Substitutions in a nanobody directed at a tail assembly chaperone

Target, a tail assembly chaperone: MTAFTLDDIRAYAEEKYADVTITLPDAERESGEFKVVMLNPLRLGKEARDEVSRLQAVLDKNKDADEEDDVDQEAVLREVLGTVCERPIQGEKLNAALSDLTMVAAVFDKYTKGTSAGEA

Starting nanobody, numbered sequentially rather than by an antibody scheme: QVQLVESGGGLVQAGGSLRLSCAASGFTSFILGDAWFRRAPGKEREFVAAIRWIFGGTFYTDSVKGRFTISRDHAKNTVSLQMNSLRPEDTAVYYCATKIVFRKGKYWGQGTRVTVSA

Modelled complex:
């Protein structure tokens, strides 16, 4: 049985704990595109992890009650999307491109499935 | 149209274990979170456990911490509650609930009965 090299470990981690990439049109770039990288939760720095935890707590404030809350889900989800991006400008451009709730939901669906594929 | 179906309930002796499952179907949107609640005879429905949507963060009522474990299976689109070291006071109908993004309210299953005999 062959031992894992460092390169083997890196490749396995990148495949199993993938980031999610979204490509946005950007006429000002030579490629015509701007890449948004939404980091796998395991690659978030401490500050970002703490912020996501705070935002989830906002969504969870009535998790142990029967009644619905008045939380602005779209606003919180957009903050999460910005927080998990590799760089702040990526979050800003992504959120500007998501023009309605269905797009926000779709990106979130892609992010959660793409970053949790190896965690089943 | 969202439907939740619980399974895995039954009769078990104190100290035993049961695993409850909740299968969700009919939804096309992201699930913000799943939870288990229970209603014991003559009592109001109470929270048992919850699991968050992104990072798998879990929450438990104090009386079940260390004994119950909530988990999600993304491939089967199910949420489960592993109940160990069961006690007679865990006897209740257990309900799963799910909160779907941009939908009002929680969606509830019909419940599955758990009876723990002394």
């Amino acid at each position: 049985m062959t031992a894992f090299t460092l390169d083997d470990i890196r490749a396995y981690a990148e495949e199993k704990y993938a980031d999610v990439t979204i490509t946005l049109p950007d006429a000002e770039r030579e490629s015509g595109e701007f890449k948004v990288v939404m980091l796998n939760p395991l690659r978030l720095g401490k500050e970002a992890r703490d912020e996501v935890s705070r935002l989830q707590a906002v969504l969870d404030k009535n998790k142990d009650a029967d009644e619905e809350d008045d939380v602005d889900q779209e606003a919180v989800l957009r903050e999460v999307l910005g927080t998990v991006c590799e760089r702040p400008i990526q979050g800003e451009k992504l959120n500007a491109a998501l023009s309605d709730l269905t797009m926000v939901a779709a990106v979130f669906d892609k992010y959660t499935k793409g970053t949790s594929a190896g965690e089943a | 149209q969202v439907q939740l179906v619980e399974s895995g309930g039954g009769l078990v002796q104190a100290g035993g274990s049961l695993r409850l499952s909740c299968a969700a179907s009919g939804f096309t949107s992201f699930i913000l979170g799943d939870a288990w609640f229970r209603r014991a005879p003559g009592k109001e429905r109470e929270f048992v456990a919850a699991i968050r949507w992104i990072f798998g963060g879990t929450f438990y009522t104090d009386s079940v911490k260390g004994r119950f474990t909530i988990s999600r299976d993304h491939a089967k689109n199910t949420v489960s509650l592993q109940m160990n070291s069961l006690r007679p006071e865990d006897t209740a109908v257990y309900y799963c609930a799910t909160k779907i993004v941009f939908r009002k309210g929680k969606y509830w299953g019909q419940g599955t009965r758990v009876t723990v005999s002394a």

None of these binders was made or assayed; all structures and outcomes were computed.

The first variant changed binder Lys99, in CDR3, to Thr. The lysine had formed a salt bridge with target Asp69. Predicted binding was weaker than for the starting design, which remained the template, the best design so far. The variant could not be placed confidently on the target, but a short, neutral threonine could not have kept the charge pair.

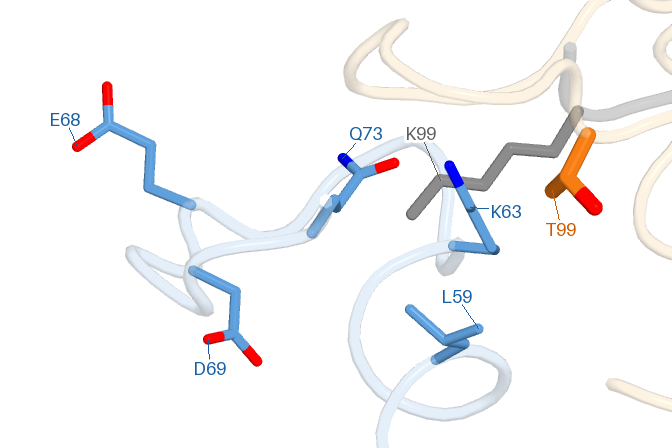
Lys99 to Thr, with the old side chain gray, the new one orange, and target residues including Glu68 and Asp69 blue. These views use one predicted model apiece and draw its polar contacts as dashes; some don't hold up in repeat predictions, and the text doesn't count them.

Binder Leu32, in CDR1, had only grazed target Leu59 and Gln73, and was replaced by Phe. The substitution was predicted to hurt. No reliable model of the complex emerged, so contacts could not explain the result, although the rigid ring may have lacked room.

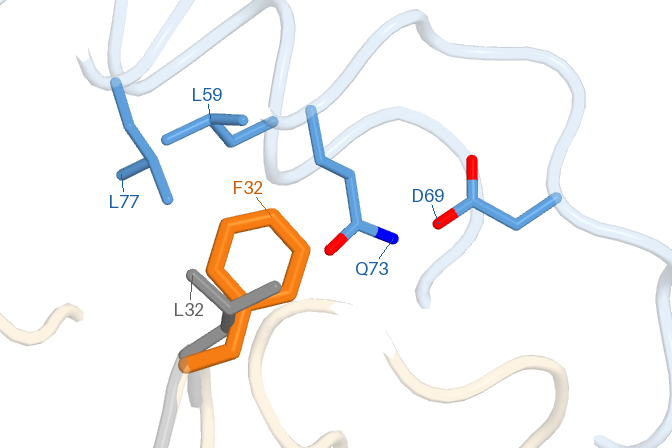
Leu32 to Phe, with target Leu59, Gln73 and Leu77.

Binder Trp53 to Thr altered a CDR2 residue that had rested against target Gln56, Leu77 and Phe108. The prediction was greatly enhanced binding, and this variant became the template. Thr53 lay against target Thr112 instead. Since giving up the indole's contacts helped, its bulk had probably kept the neighboring loops from seating well on the target's helices.

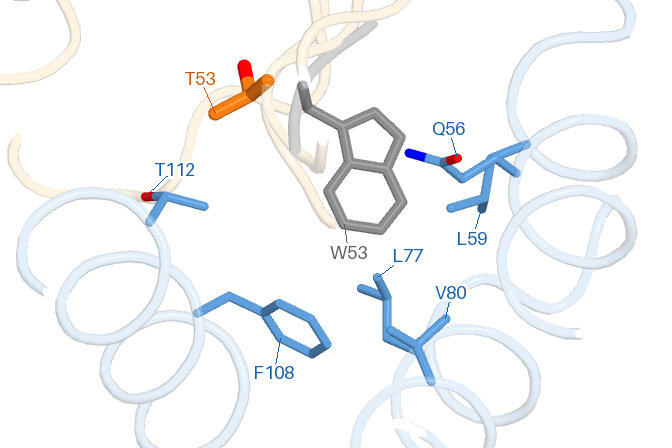
Trp53 to Thr, with target Gln56, Leu77, Phe108 and Thr112.

In CDR3, binder Lys106 had hydrogen bonded to the backbone of target Asn62 and Ala65. Changing it to Glu was computed to be unfavorable, and the template was kept. Glu106 only brushed target Lys63, and binder Phe37 and Phe47 lost their packing against target Asp64. A carboxylate cannot donate hydrogen bonds to backbone carbonyls, and this acidic target loop probably repelled it as well.

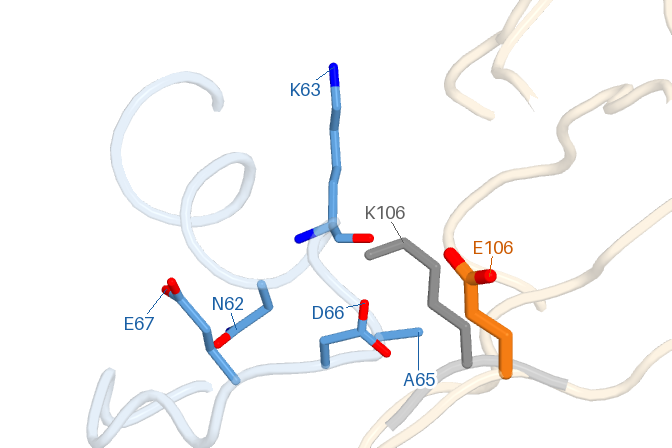
Lys106 to Glu, with target Asn62, Lys63 and Ala65.

The next variant combined binder Ala35 to Tyr, in CDR1, with Ile54 to Trp, in CDR2. The alanine had scarcely reached target Lys63, while the isoleucine had contacted target Phe108 and made a backbone hydrogen bond to Gln56. Modelled binding strength fell below the template's. Tyr35 hydrogen bonded to target Asp60, and Trp54 spread across a patch including target Val52, Leu59, Val80 and Phe108. However, binder Arg52 and Thr53 lost packing against target Asp60 and Thr112, respectively. The larger rings may have gained contacts by displacing their neighbors, though neither could be blamed alone.

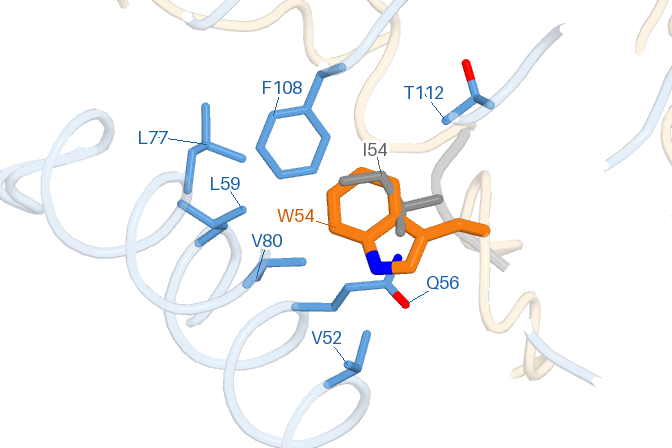
Ile54 to Trp, with target Val52, Gln56, Val80 and Phe108.

Binder Ala50 to Asp, in CDR2, was paired with Phe102 to Val, in CDR3. Ala50 had lightly touched target Lys63. Phe102 had nestled among target Gln73, Glu74, Leu77, Leu101 and Val104, its backbone hydrogen bonded to Gln73. The pair was predicted to hurt badly. Val102 barely reached target Gln73 and Leu101, while Asp50 formed a salt bridge with target Lys63 but sat near the like charge of Asp60. Both lost hydrophobic packing and repulsion could have contributed.

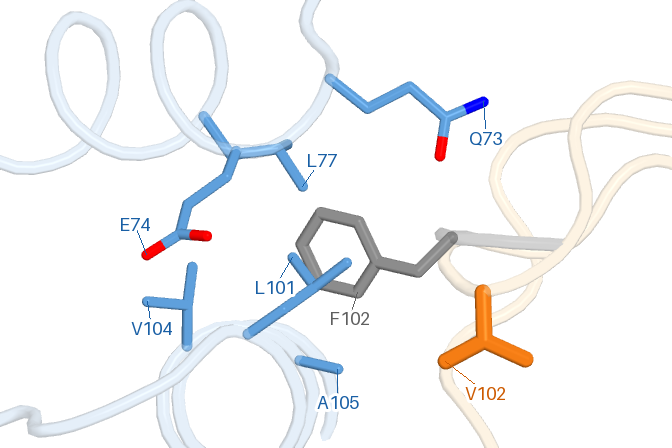
Phe102 to Val, with target Gln73, Leu77, Leu101 and Val104.

Binder Ser29 to Ile and Gly33 to Leu were made together in CDR1. The serine had skimmed target Ala105, and the glycine had no lasting contact. The calculation indicated enhanced binding, and both substitutions entered the template. Ile29 packed against target Ala105 and Leu33 against target Asp60 and Lys63, while binder Ile54 gained packing against target Gln56. The added aliphatic bulk plausibly filled empty space, although this variant did not separate the two effects.

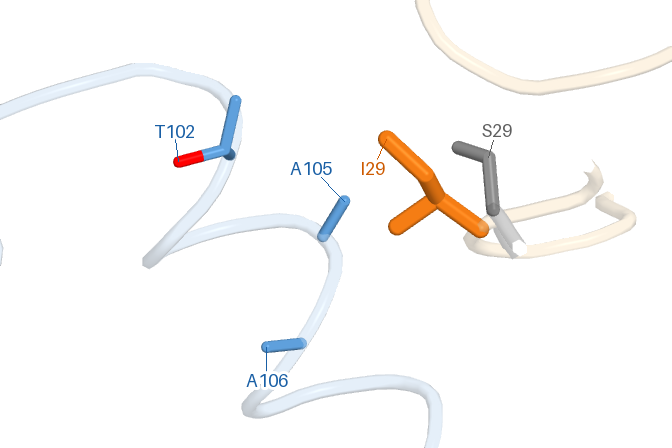
Ser29 to Ile, with target Thr102, Ala105 and Ala106.

Binder Leu33, lying against target Asp60 and Lys63, was then changed to Glu, together with Arg52 to Met in CDR2. The arginine had contacted target Gln56 and formed a salt bridge with Asp60. Against this target, the combination was predicted to be unfavorable. Glu33 hydrogen bonded to target Asn62 but stood close to Asp60, and Met52 lay against target Gln56 and Leu59. Trading a positive neighbor of that aspartate for a negative one may have been costly, as may the lost salt bridge between binder Arg45 and target Asp66.

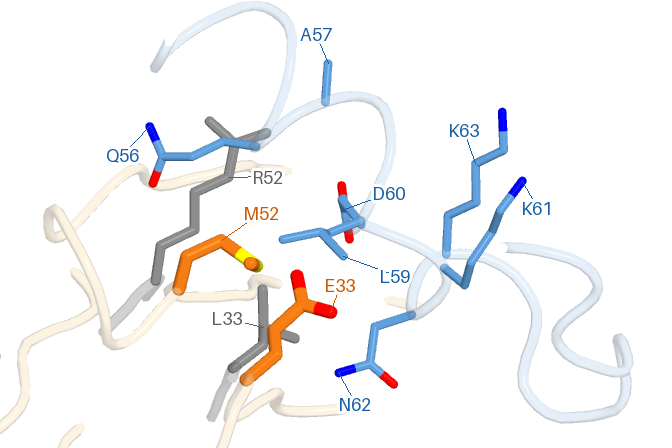
Arg52 to Met and Leu33 to Glu, with target Gln56, Asp60 and Asn62.

Binder Arg103, a CDR3 residue without a steady partner on the target, was replaced by Ile. Binding was expected to be weaker than for the template. The isoleucine found no partner either, so contacts did not explain the decline; loop shape or overall charge might have mattered.

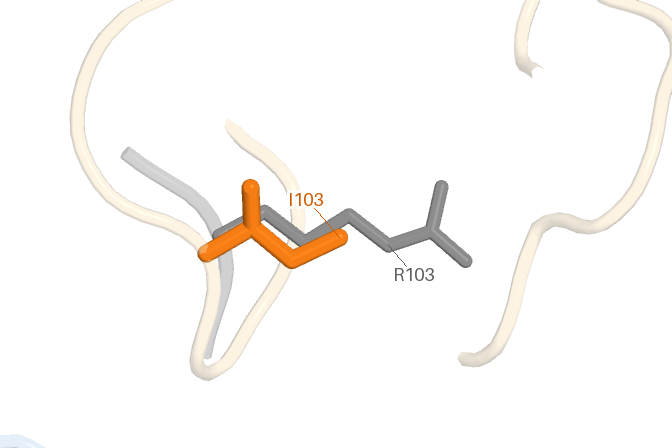
Arg103 to Ile, with no target residue near enough to be drawn.

Binder Arg52, which contacted target Gln56 and paired with Asp60, was next changed alone to Asn. In the model, the substitution seemed to hurt. Asn52 still touched both residues and hydrogen bonded to the aspartate, but binder Ile54 lost its hold on target Gln56, and binder Phe55 left target Leu44. The cost may have come from this loosening of CDR2 as much as from the missing charge.

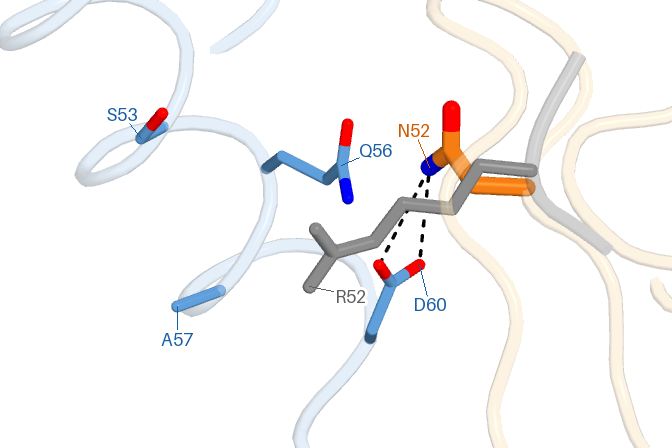
Arg52 to Asn, with target Gln56 and Asp60.

Binder Ile29 to Pro replaced the side chain resting on target Ala105. The prediction was essentially unchanged binding, and the template kept Ile. Pro29 made no stable contact. The packing at this position therefore seemed dispensable, hinting that Leu33 had mattered more in the earlier pair.

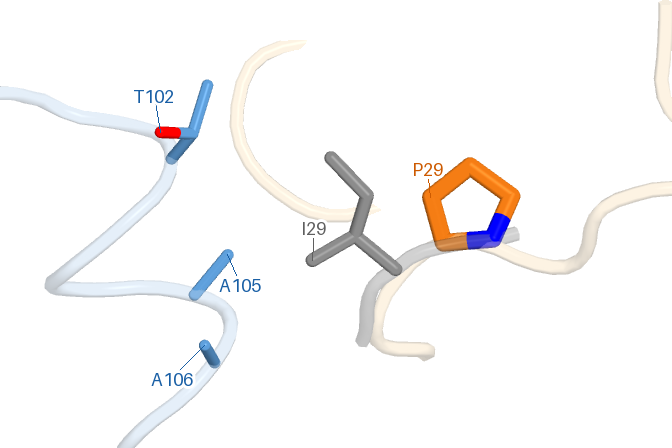
Ile29 to Pro, with target Thr102, Ala105 and Ala106.

Binder Phe59 to Leu, in CDR2, was combined with Phe102 to Met. Phe59 had leaned on target Lys63, and Phe102 had occupied the patch around target Leu77, Leu101 and Val104. The combination was computed to be strongly unfavorable. Leu59 preserved the lysine contact. Met102 kept the backbone hydrogen bond to target Gln73 but packed only against target Leu101 and Thr102. A flexible chain probably covered this patch less well than a flat ring, although a cost at binder position 59 could not be excluded.

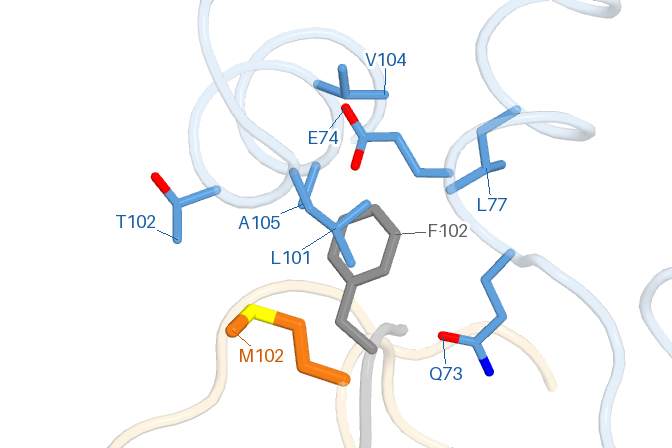
Phe102 to Met, with target Gln73, Leu77, Leu101 and Thr102.

Another variant carried binder Ile29 to Lys, Phe30 to Leu and Gly105 to Val. In CDR1, Ile29 had touched target Ala105, and Phe30 had covered target Ala105, Phe108, Asp109 and Thr112; in CDR3, Gly105 had grazed target Glu68. Predicted binding strength was far below the template's. Lys29 had no steady contact, Leu30 retained only target Phe108, and Val105 pressed against target Glu68. Thinner CDR1 packing with little in exchange was a plausible cause, as was lost backbone freedom in CDR3.

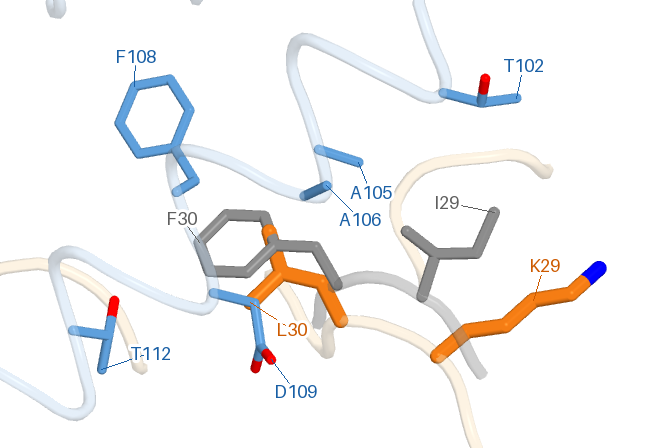
Phe30 to Leu and Ile29 to Lys, with target Ala105, Phe108, Asp109 and Thr112.

Binder Ile29 to Leu, Phe102 to Tyr and Lys104 to Asp were introduced together. Ile29 had met target Ala105, Phe102 had filled the patch around target Leu77, and Lys104, in CDR3, had formed a salt bridge with target Glu68. These substitutions were predicted to hurt severely. No dependable binding arrangement was found, leaving the cause uncertain. Reversing a charge beside the acidic loop and burying a hydroxyl among nonpolar groups were both candidates.

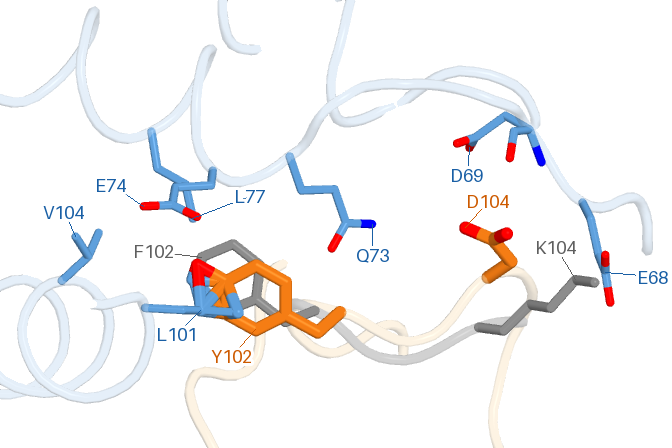
Phe102 to Tyr and Lys104 to Asp, with target Glu68, Asp69, Leu77 and Leu101.

Binder Gly57, in CDR2, had made no persistent contact and was changed to Asn. The calculation pointed to enhanced binding, and Asn57 joined the template. It only brushed target Gln56, too little to explain the gain; an effect on the loop's conformation was possible.

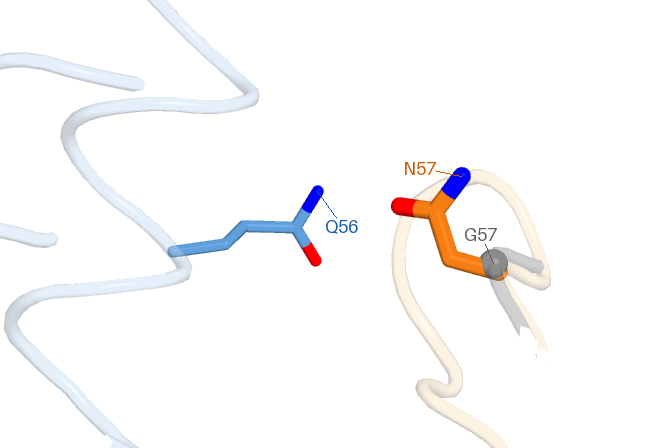
Gly57 to Asn, with target Gln56.

Binder Phe30 to Gly, Arg52 to Glu and Thr53 to Tyr were then combined. Phe30 had covered target Ala105, Phe108, Asp109 and Thr112. Arg52 had touched target Gln56 and paired with Asp60, close to the like charge of Lys63, while Thr53 by now barely reached target Thr112. The set was predicted to be favorable and became the template.

The backbones of binder Gly30 and Thr28 hydrogen bonded to target Asp109 and Lys113, respectively, and Tyr53 packed against target Thr112. Glu52 kept the contact with target Gln56 but lay near the like charge of Asp60. Removing the phenyl ring may have let CDR1 approach the helix and made room for tyrosine where tryptophan had fared poorly. No substitution could be credited alone, and Glu52 may merely have been tolerated.

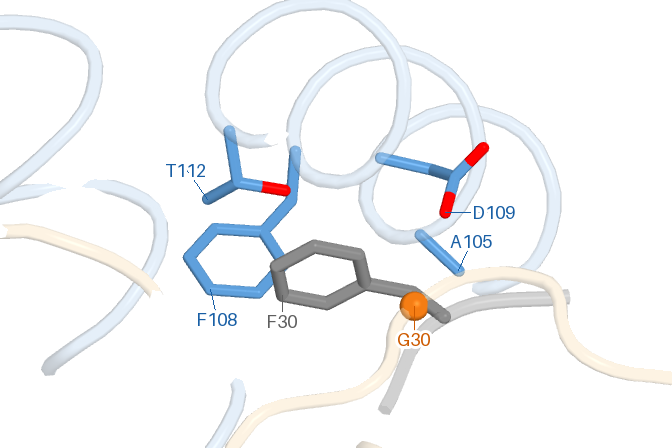
Phe30 to Gly, with target Ala105, Phe108, Asp109 and Thr112.

This variant was the best overall, with a confidently modelled interface and far better predicted binding than the start. It carried the new residues Ile29, Gly30, Leu33, Glu52, Tyr53 and Asn57.

Final nanobody: QVQLVESGGGLVQAGGSLRLSCAASGFTIGILLDAWFRRAPGKEREFVAAIEYIFGNTFYTDSVKGRFTISRDHAKNTVSLQMNSLRPEDTAVYYCATKIVFRKGKYWGQGTRVTVSA

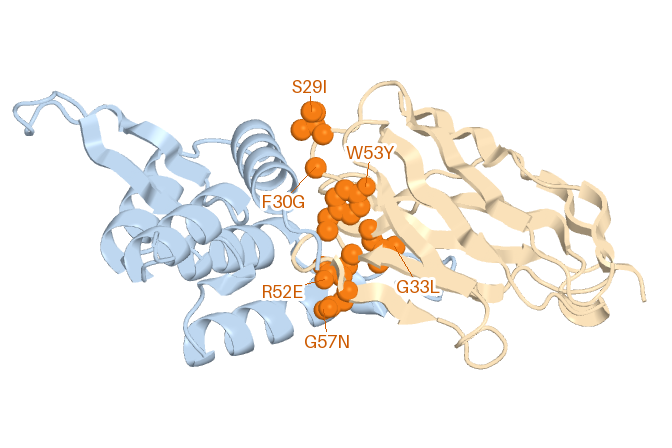
The final complex, with the target pale blue, the binder pale orange and side chains that differ from the start as orange spheres.

Taken together, the predictions favored nonpolar packing on the target's helices and positive groups along its acidic loop. Binder Phe102 appeared to anchor the patch around target Leu77, Leu101 and Val104: every variant replacing it fared far worse, although each also carried other substitutions. Binder Leu32, Ile54, Phe55 and Val101 extended the helical packing. Along the loop, the predictions preferred binder Lys99 opposite target Asp69 and binder Lys106 against the backbone, with the framework's Phe37, Arg45, Phe47 and Trp108 also in contact.

Elsewhere on the binder, the predictions favored Leu33 (introduced with Ile29), Asn57 and Arg103, and at position 53 either a small threonine or tyrosine accompanied by Gly30 and Glu52. Position 52 seemed to depend on context, since Arg outperformed Asn yet was absent from the best design. The predictions argued against removing or reversing positive charges in CDR3, and against Phe32, Trp53 or the pairing of Tyr35 with Trp54.